Q: The target is a glutathione peroxidase from Agaricomycetes.

Target sequence: MAAKDLVESAIQENKVTVFSKSFCPYCKAAKSLFATNFPDVKLTVYELDQRDDGGDIQSYLAEKTGQRTVPNIFINQKHIGGNDSVQALHKKGELATLVA

Starting minibinder sequence: SNLSLKERIKIIIEKEFKELLKLLKKKGILSKEMEKGLKKEKDKIIKKLEKAKEKDKEKLKKTIDNMRNLPAPIPGIPIPPHLIEKLFKMVDNN

Folding the sequences together gives this model.
């Protein structure tokens, strides 16, 4: 309930939302990709390991998207996937189009 | 019995966590930072388990289900599916 409201509001209100764990190298890689290549694009990050409701958020994301892993990335209210997804989109030039 | 339900669940969680770390080391993808972060995530599950009342079966099951979140940083490394079902049966049969 609270996790659903948080996730849905974050996705609706932000162009780019990343559900993350601070110690995860794949999360760090995804955040670095955005920071390096799209510094003017606001990145909204939820560090689930630093939240008491992090497990509930993660469980809701798995229910909503079928993806339990982090990073779990949304752009323009659409589920993009994880680090491999955004790296692949960037390599093809398609990530620039999505965040524009 | 000699061990409470929560103690038996804790032992299984700790064993499975140790196996996860062994697997990650074998694959060459376990850094010190990642190990520390994963240990903190496991300890949160144990703390919630210790706070739950043994008769509160729904809270125990939710805590057990959160074990699914432990391998989350790494695609393709699931918690064994039969383990979660075994733990749920232990809760239901207690």
């Amino acid at each position: 309930m609270a996790a659903k409201d948080l996730v849905e509001s974050a996705i609706q209100e932000n162009k780019v939302t990343v559900f993350s764990k601070s110690f995860c190298p794949y999360c760090k890689a995804a955040k670095s990709l955005f920071a390096t290549n799209f510094p003017d694009v606001k990145l909204t990050v939820y560090e689930l390991d630093q939240r008491d409701d992090g497990g509930d958020i993660q469980s809701y994301l798995a229910e909503k998207t079928g993806q339990r892993t982090v990073p779990n990335i949304f752009i323009n209210q659409k589920h993009i996937g994880g680090n491999d997804s955004v790296q692949a989109l960037h390599k093809k030039g398609e990530l620039a189009t999505l965040v524009a | 019995s000699n061990l409470s339900l929560k103690e038996r669940i804790k032992i299984i969680i700790e064993k499975e966590f140790k196996e996860l770390l062994k697997l990650l080391k074998k694959k060459g993808i376990l850094s010190k930072e990642m190990e520390k972060g994963l240990k903190k995530e496991k300890d949160k599950i144990i703390k919630k388990l210790e706070k739950a009342k043994e008769k509160d079966k729904e809270k125990l099951k939710k805590t057990i289900d959160n074990m699914r979140n432990l391998p989350a940083p790494i695609p393709g490394i699931p918690i064994p599916p039969h383990l979660i079902e075994k733990l749920f049966k232990m809760v239901d049969n207690n």

A: All structures and binding effects here are computed predictions that experiments would have to confirm.

Q: Binder Pro73, in a loop, rests against target Phe23 and Cys24. Is Pro73 to Phe expected to enhance or reduce affinity?

A: It is expected to enhance it, and this design becomes the current lead. Phe73 keeps both partners, while binder Asn69 gains hydrogen bonds to target Lys21 and Gly55, and binder Ala72 meets target Arg68. The aromatic ring probably suits this nonpolar patch better.

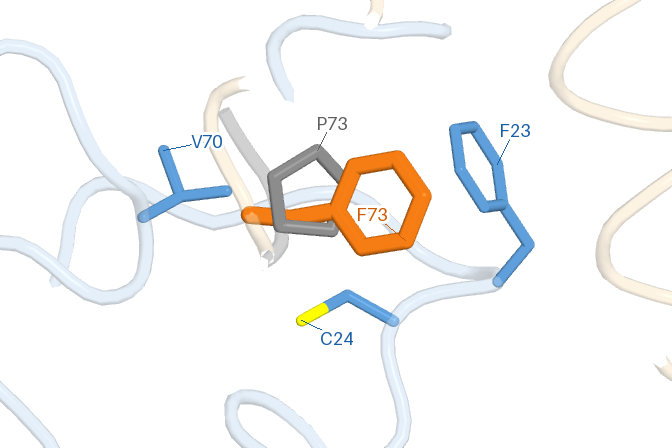
Pro73 to Phe, with the old side chain gray, the new one orange, and target Phe23, Cys24 and Val70 blue. Only one of the repeated predictions is pictured each time, with dashes for its possible hydrogen bonds; the discussion ignores those that don't recur across predictions.

Q: Binder Lys62 forms a salt bridge with target Asp56. Binder Ala72 touches target Arg68 and Thr69 and pairs backbones with Val70. With Lys62 to His and Ala72 to Asn, does the binder hold on as well?

A: No, it is predicted to hold less well. His62 makes only a hydrogen bond to Asp56, and Asn72 keeps the backbone pairing but trades its other neighbours for target Lys21. Either change could be responsible.

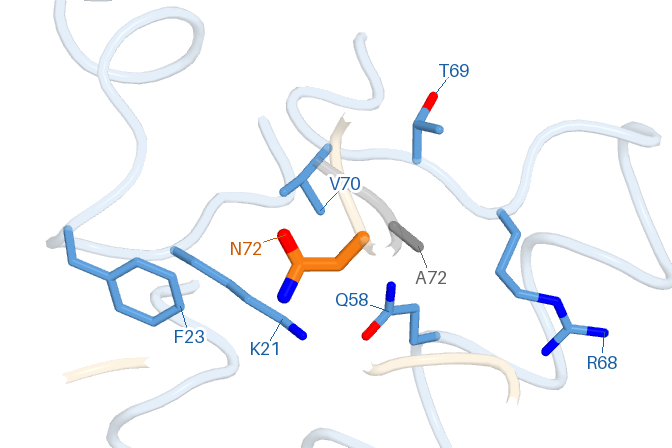
Ala72 to Asn, with target Lys21, Arg68, Thr69 and Val70.

Q: Binder Leu38 lies against target Phe23, and binder Asp65 grazes target Ser59. Would Leu38 to Tyr with Asp65 to Glu keep, gain or lose binding?

A: It is predicted to lose a great deal. Tyr38 still meets Phe23, Glu65 has no stable partner, and binder Ala72 leaves target Thr69. Tyrosine may be too bulky here, though this design cannot separate the mutations.

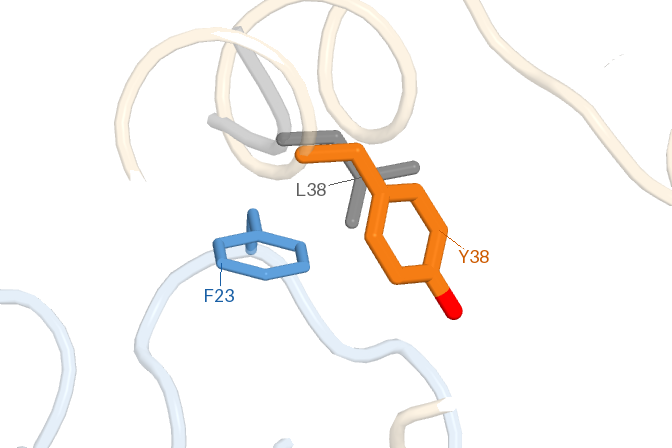
Leu38 to Tyr, with target Phe23.

Q: Binder Ala72 sits against target Arg68 and Thr69, and binder Phe73 against target Phe23 and Cys24. Claim: Ala72 to Asp with Phe73 to Ile beats the current lead. Agree or disagree?

A: Disagree; predicted binding is far worse. Asp72 loses Thr69 and forms no salt bridge with Arg68, while Ile73 keeps both partners. An unpaired charge or the missing ring could explain the drop.

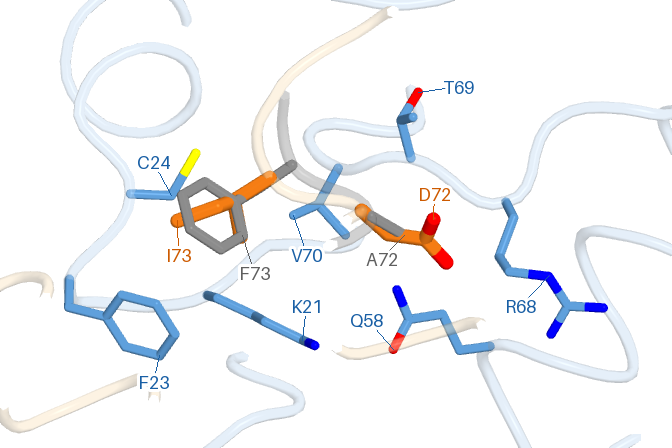
Ala72 to Asp and Phe73 to Ile, with target Phe23, Cys24, Arg68 and Thr69.

Q: Pro75, in the binder's loop, just brushes target Tyr26. How does Pro75 to Met alter recognition?

A: Modelled recognition worsens. Met75 finds no lasting contact, and binder Ala72 loses target Thr69. Proline's rigidity probably helps shape the loop.

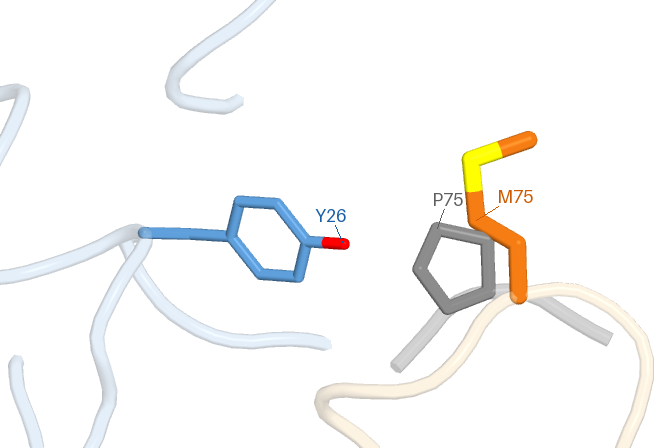
Pro75 to Met, with target Tyr26.

Q: Binder Glu33 touches target Phe23 and forms a salt bridge with Lys28, while binder Phe73 covers target Phe23 and Cys24. What affinity change is expected from Glu33 to Gln with Phe73 to Tyr?

A: A large predicted decrease. Gln33 replaces the salt bridge with a hydrogen bond, Tyr73 keeps the same neighbours, and binder Met34 loses target Pro25. The cost may come from removing the charge, placing a hydroxyl on a nonpolar patch, or both.

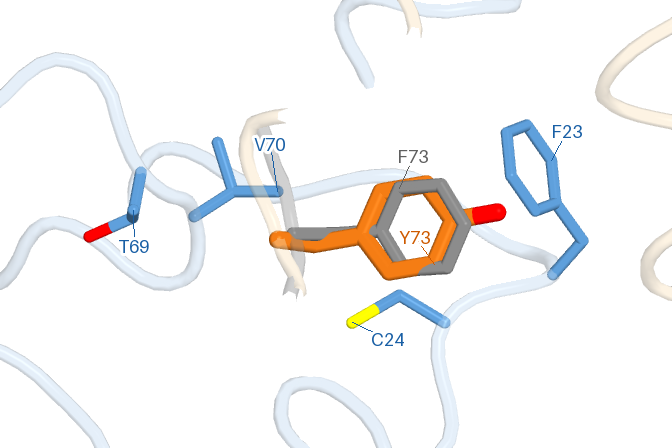
Phe73 to Tyr, with target Phe23, Cys24, Thr69 and Val70.

Q: In the binder's third helix, Asn66 touches target Gly55. Binder Asn69 touches target Gln58 and hydrogen-bonds to Lys21, Gly55 and Arg68. Should Asn66 to Asp with Asn69 to Leu enhance or reduce affinity?

A: It is expected to reduce it. Asp66 only skims target Ser59, and Leu69 lies against the target without any of those hydrogen bonds. Their loss may matter, as may a new negative charge near target Asp56.

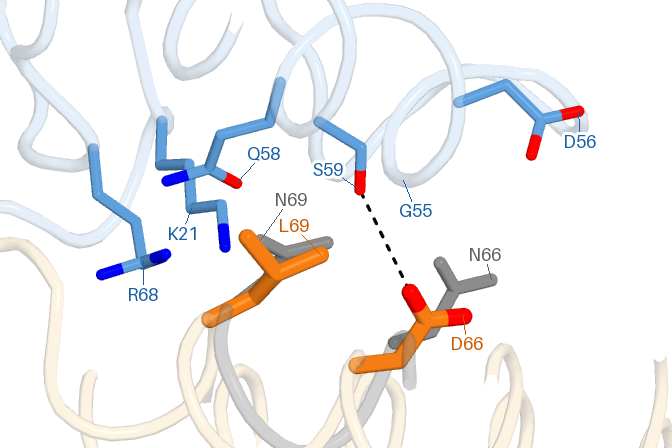
Asn66 to Asp and Asn69 to Leu, with target Gly55, Asp56, Gln58 and Arg68.

Q: Binder Arg68 presses against the target's own Arg68 despite their like charges, and binder Asn69 hydrogen-bonds to that same residue. With Arg68 to Asp and Asn69 to Glu, does the binder hold on as well?

A: No, its predicted hold is far weaker. Glu69 does form a salt bridge with target Arg68, but loses the bond to target Gly55. Asp68 hardly reaches the target, and binder Lys62 loses target Asp56. The new charge pair apparently cannot repay those losses.

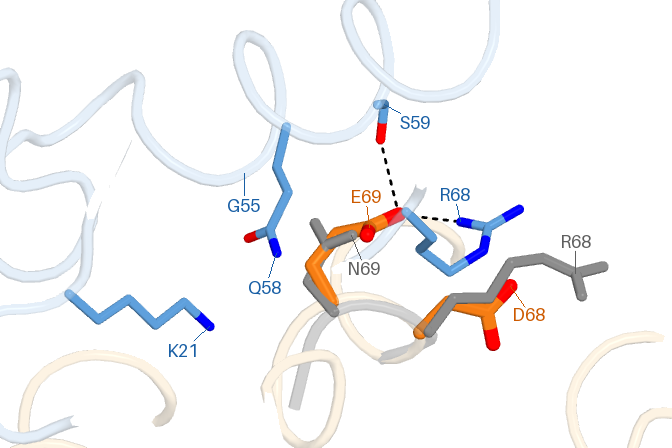
Arg68 to Asp and Asn69 to Glu, with target Gly55, Gln58, Ser59 and Arg68.

Q: Binder Asn69 contacts target Lys21, Gly55, Gln58 and Arg68. Would Asn69 to Trp alone keep, gain or lose binding?

A: It is predicted to keep about the same binding, so the current lead stays. Trp69 retains the bonds to Lys21 and Gly55 and adds one to target Ser59, but binder Arg68 and Ala72 lose packing. Gains and losses seem to cancel.

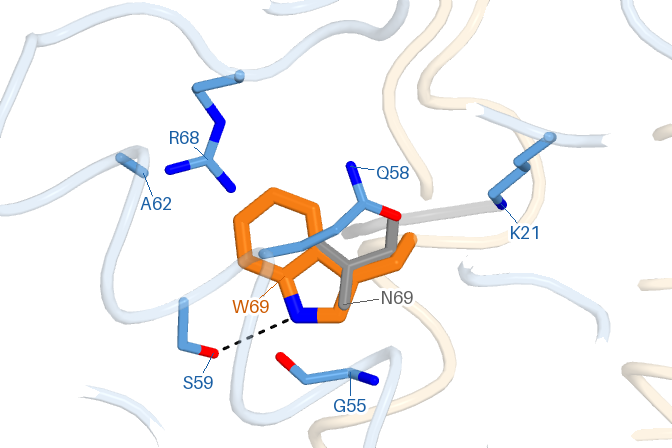
Asn69 to Trp, with target Lys21, Gly55, Gln58, Ser59 and Arg68.

Q: Binder Arg68 touches target Arg68, and binder Phe73 touches target Phe23 and Cys24. Claim: Arg68 to His with Phe73 to Ala makes a better binder. Agree or disagree?

A: Disagree; computed binding is much worse. His68 keeps its neighbour, but Ala73 reaches only Cys24. Losing the ring against Phe23 is a plausible cause, although histidine may contribute.

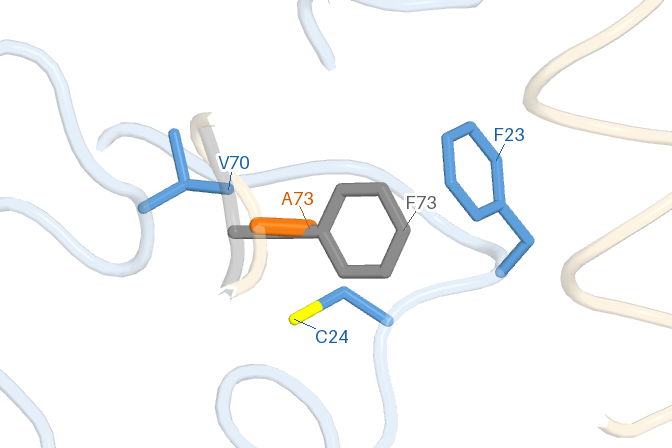
Phe73 to Ala, with target Phe23, Cys24 and Val70.

Q: Binder Asn66 rests on target Gly55, while Phe88, in the binder's fourth helix, has no stable target contact. How does Asn66 to His with Phe88 to Tyr alter recognition?

A: Predicted recognition improves, and both mutations join Phe73 in the current lead. His66 keeps Gly55 and hydrogen-bonds to target Asp56, while binder Asp65 gains a salt bridge with target Arg68. These polar links may explain the gain, though Tyr88, still without a partner, could act indirectly.

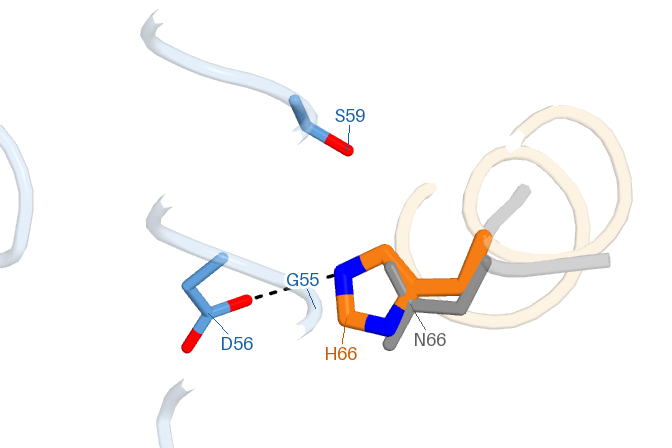
Asn66 to His, with target Gly55, Asp56 and Ser59.

Q: Binder Glu33 and Asp65 form salt bridges with target Lys28 and Arg68, respectively. What affinity change is expected from Glu33 to Trp with Asp65 to Gln?

A: A steep computed decrease. Trp33 still touches target Phe23 and Gln65 grazes target Arg68, but both bridges vanish. This suggests that at least one of the acids matters.

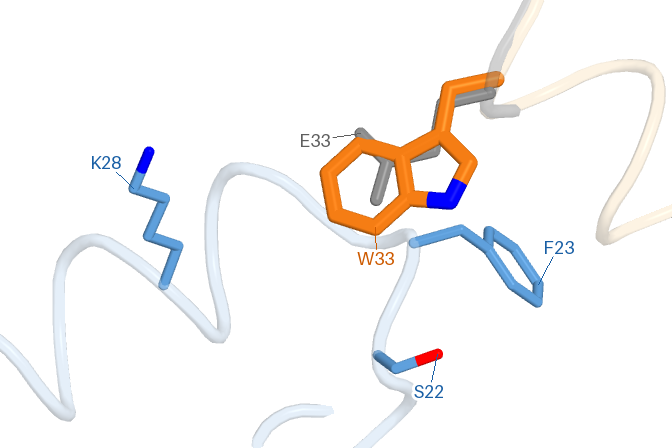
Glu33 to Trp, with target Ser22, Phe23 and Lys28.

Q: Binder Arg68 and Ala72 both touch target Arg68, and Ala72 also contacts target Thr69 and Val70. Is Arg68 to Ser with Ala72 to Ile expected to enhance or reduce affinity?

A: It is expected to reduce it sharply. Ser68 keeps its contact, but Ile72 loses its former partners, including the backbone bond to Val70. It meets target Phe23 instead, which binder Phe73 no longer touches. The branched side chain may displace the loop, though its effect is not isolated.

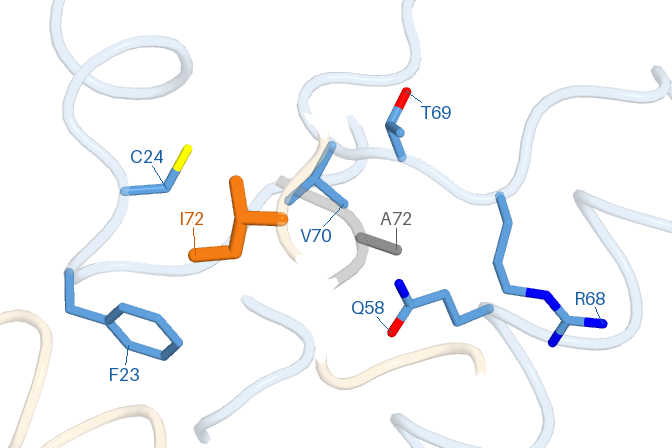
Ala72 to Ile, with target Phe23, Arg68, Thr69 and Val70.

Q: Lys48, in the binder's second helix, brushes target Asp52, and the binder's loop residue Pro78 has no lasting target contact. Would Lys48 to Phe with Pro78 to Glu keep, gain or lose binding?

A: It is predicted to gain binding, and both mutations enter the current lead. Neither new residue settles against the target, although the backbone of binder Ala72 gains a hydrogen bond to target Gln58. The contacts offer no direct explanation.

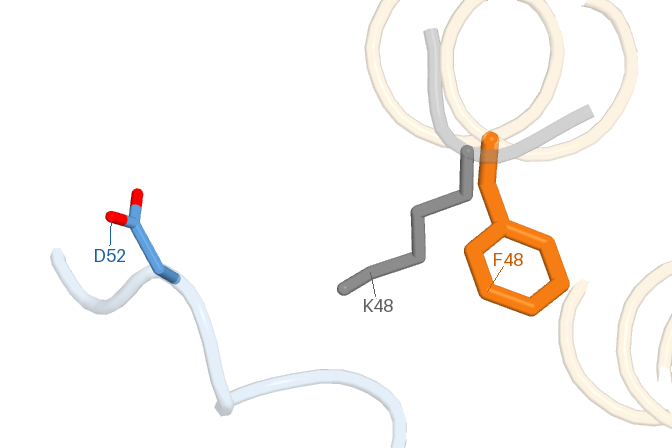
Lys48 to Phe, with target Asp52.

Q: Binder Met34 rests on target Pro25, and binder Gly37 skims target Phe23. Claim: Met34 to Leu with Gly37 to Arg improves on the current lead. Agree or disagree?

A: Disagree; modelled binding is far worse. Both new residues touch Phe23, and Arg37 adds a hydrogen bond to target Ser22 and a salt bridge with Asp49. However, binder Glu33 loses target Phe23 and Lys28. The new contacts may crowd out more valuable ones.

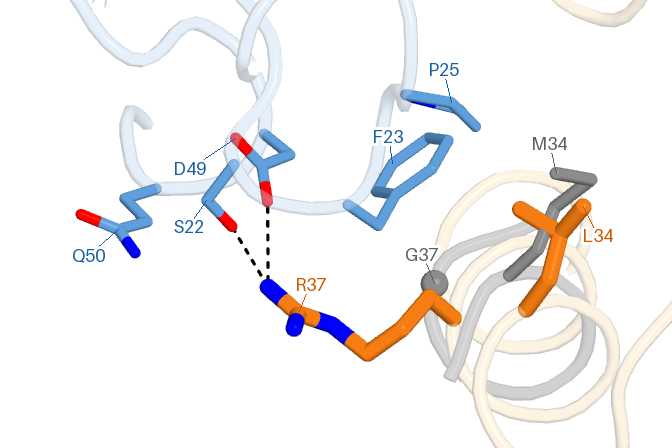
Met34 to Leu and Gly37 to Arg, with target Ser22, Phe23, Pro25 and Asp49.

Q: Binder Asp65 now hydrogen-bonds to target Ser59 and pairs with target Arg68. How does Asp65 to Glu alone alter recognition?

A: Predicted recognition is essentially unchanged, and the current lead keeps Asp65. Glu65 loses the hydrogen bond but retains the salt bridge, so charge seems to matter more than length. This also casts suspicion on Tyr38 in the earlier pairing, although that design had a different background.

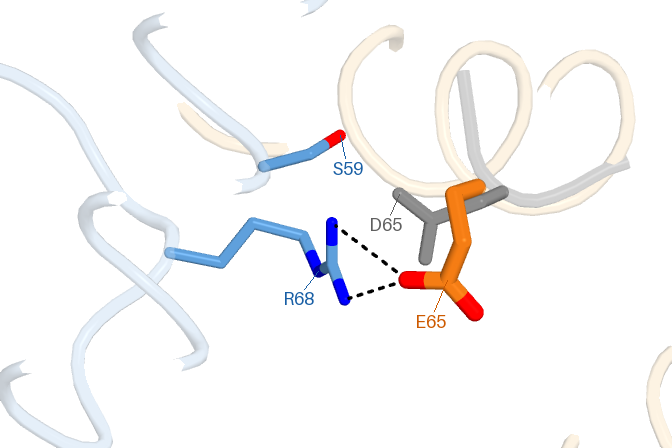
Asp65 to Glu, with target Ser59 and Arg68.

Q: Binder Glu41 forms a salt bridge with target Lys21 and touches Phe23 and Asp49. Binder Ala72 contacts target Gln58, Arg68, Thr69 and Val70. What affinity change is expected from Glu41 to Arg with Ala72 to Leu?

A: A large predicted decrease. The binder cannot be placed reliably, so its new contacts are unknown. Repulsion from Lys21 and crowding in the loop are both possible causes.

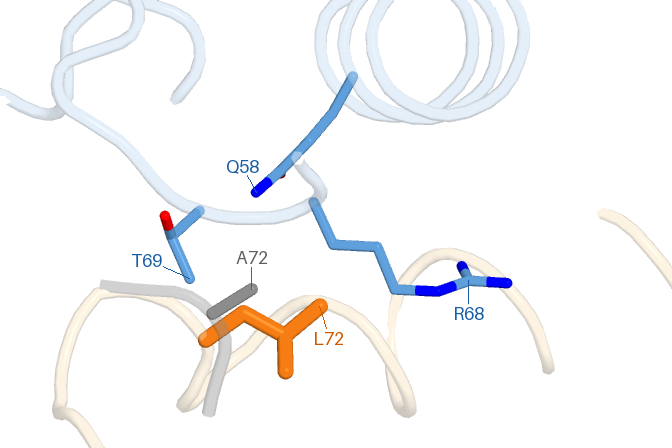
Ala72 to Leu, with target Gln58, Arg68 and Thr69.

Q: Which design is best overall?

A: The one carrying Lys48 to Phe, Asn66 to His, Pro73 to Phe, Pro78 to Glu and Phe88 to Tyr. It is predicted to bind far better than the start, with a confidently modelled interface.

Its sequence: SNLSLKERIKIIIEKEFKELLKLLKKKGILSKEMEKGLKKEKDKIIKFLEKAKEKDKEKLKKTIDHMRNLPAFIPGIEIPPHLIEKLYKMVDNN

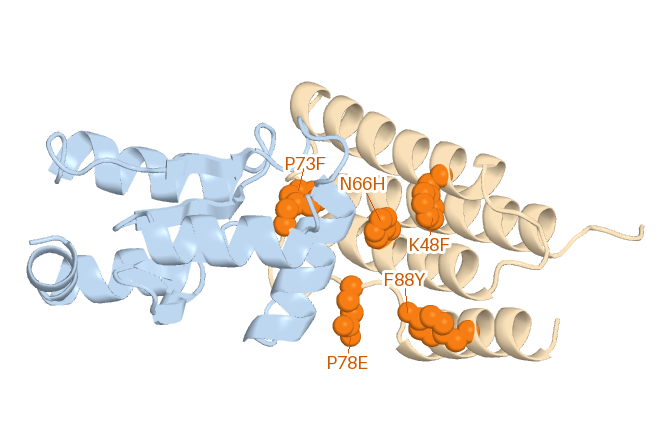
The final complex, with the target pale blue, the binder pale orange, and side chains that differ from the start as orange spheres.

Q: What does this target want from a binder?

A: The predictions favor nonpolar cover for target Phe23, supplied by binder Leu38 and Phe73. Phe73 is the only gain traced to a single mutation. In the same binder loop, they favor a small Ala72, whose backbone pairs with target Val70, and a rigid Pro75, which joins Ile74 against target Tyr26.

Around that patch they favor complementary charges: binder Glu33 with target Lys28, binder Glu41 with target Lys21, binder Lys62 with target Asp56, and either acid at binder position 65 with target Arg68. Hydrogen-bond donors appear to suit binder positions 66 and 69, facing target Asp56 and Gly55.

They disfavor designs that enlarge Ala72, replace Phe73 or Pro75, or sacrifice established salt bridges for new contacts. Most of those warnings come from paired mutations, so the blame on any one residue remains an inference.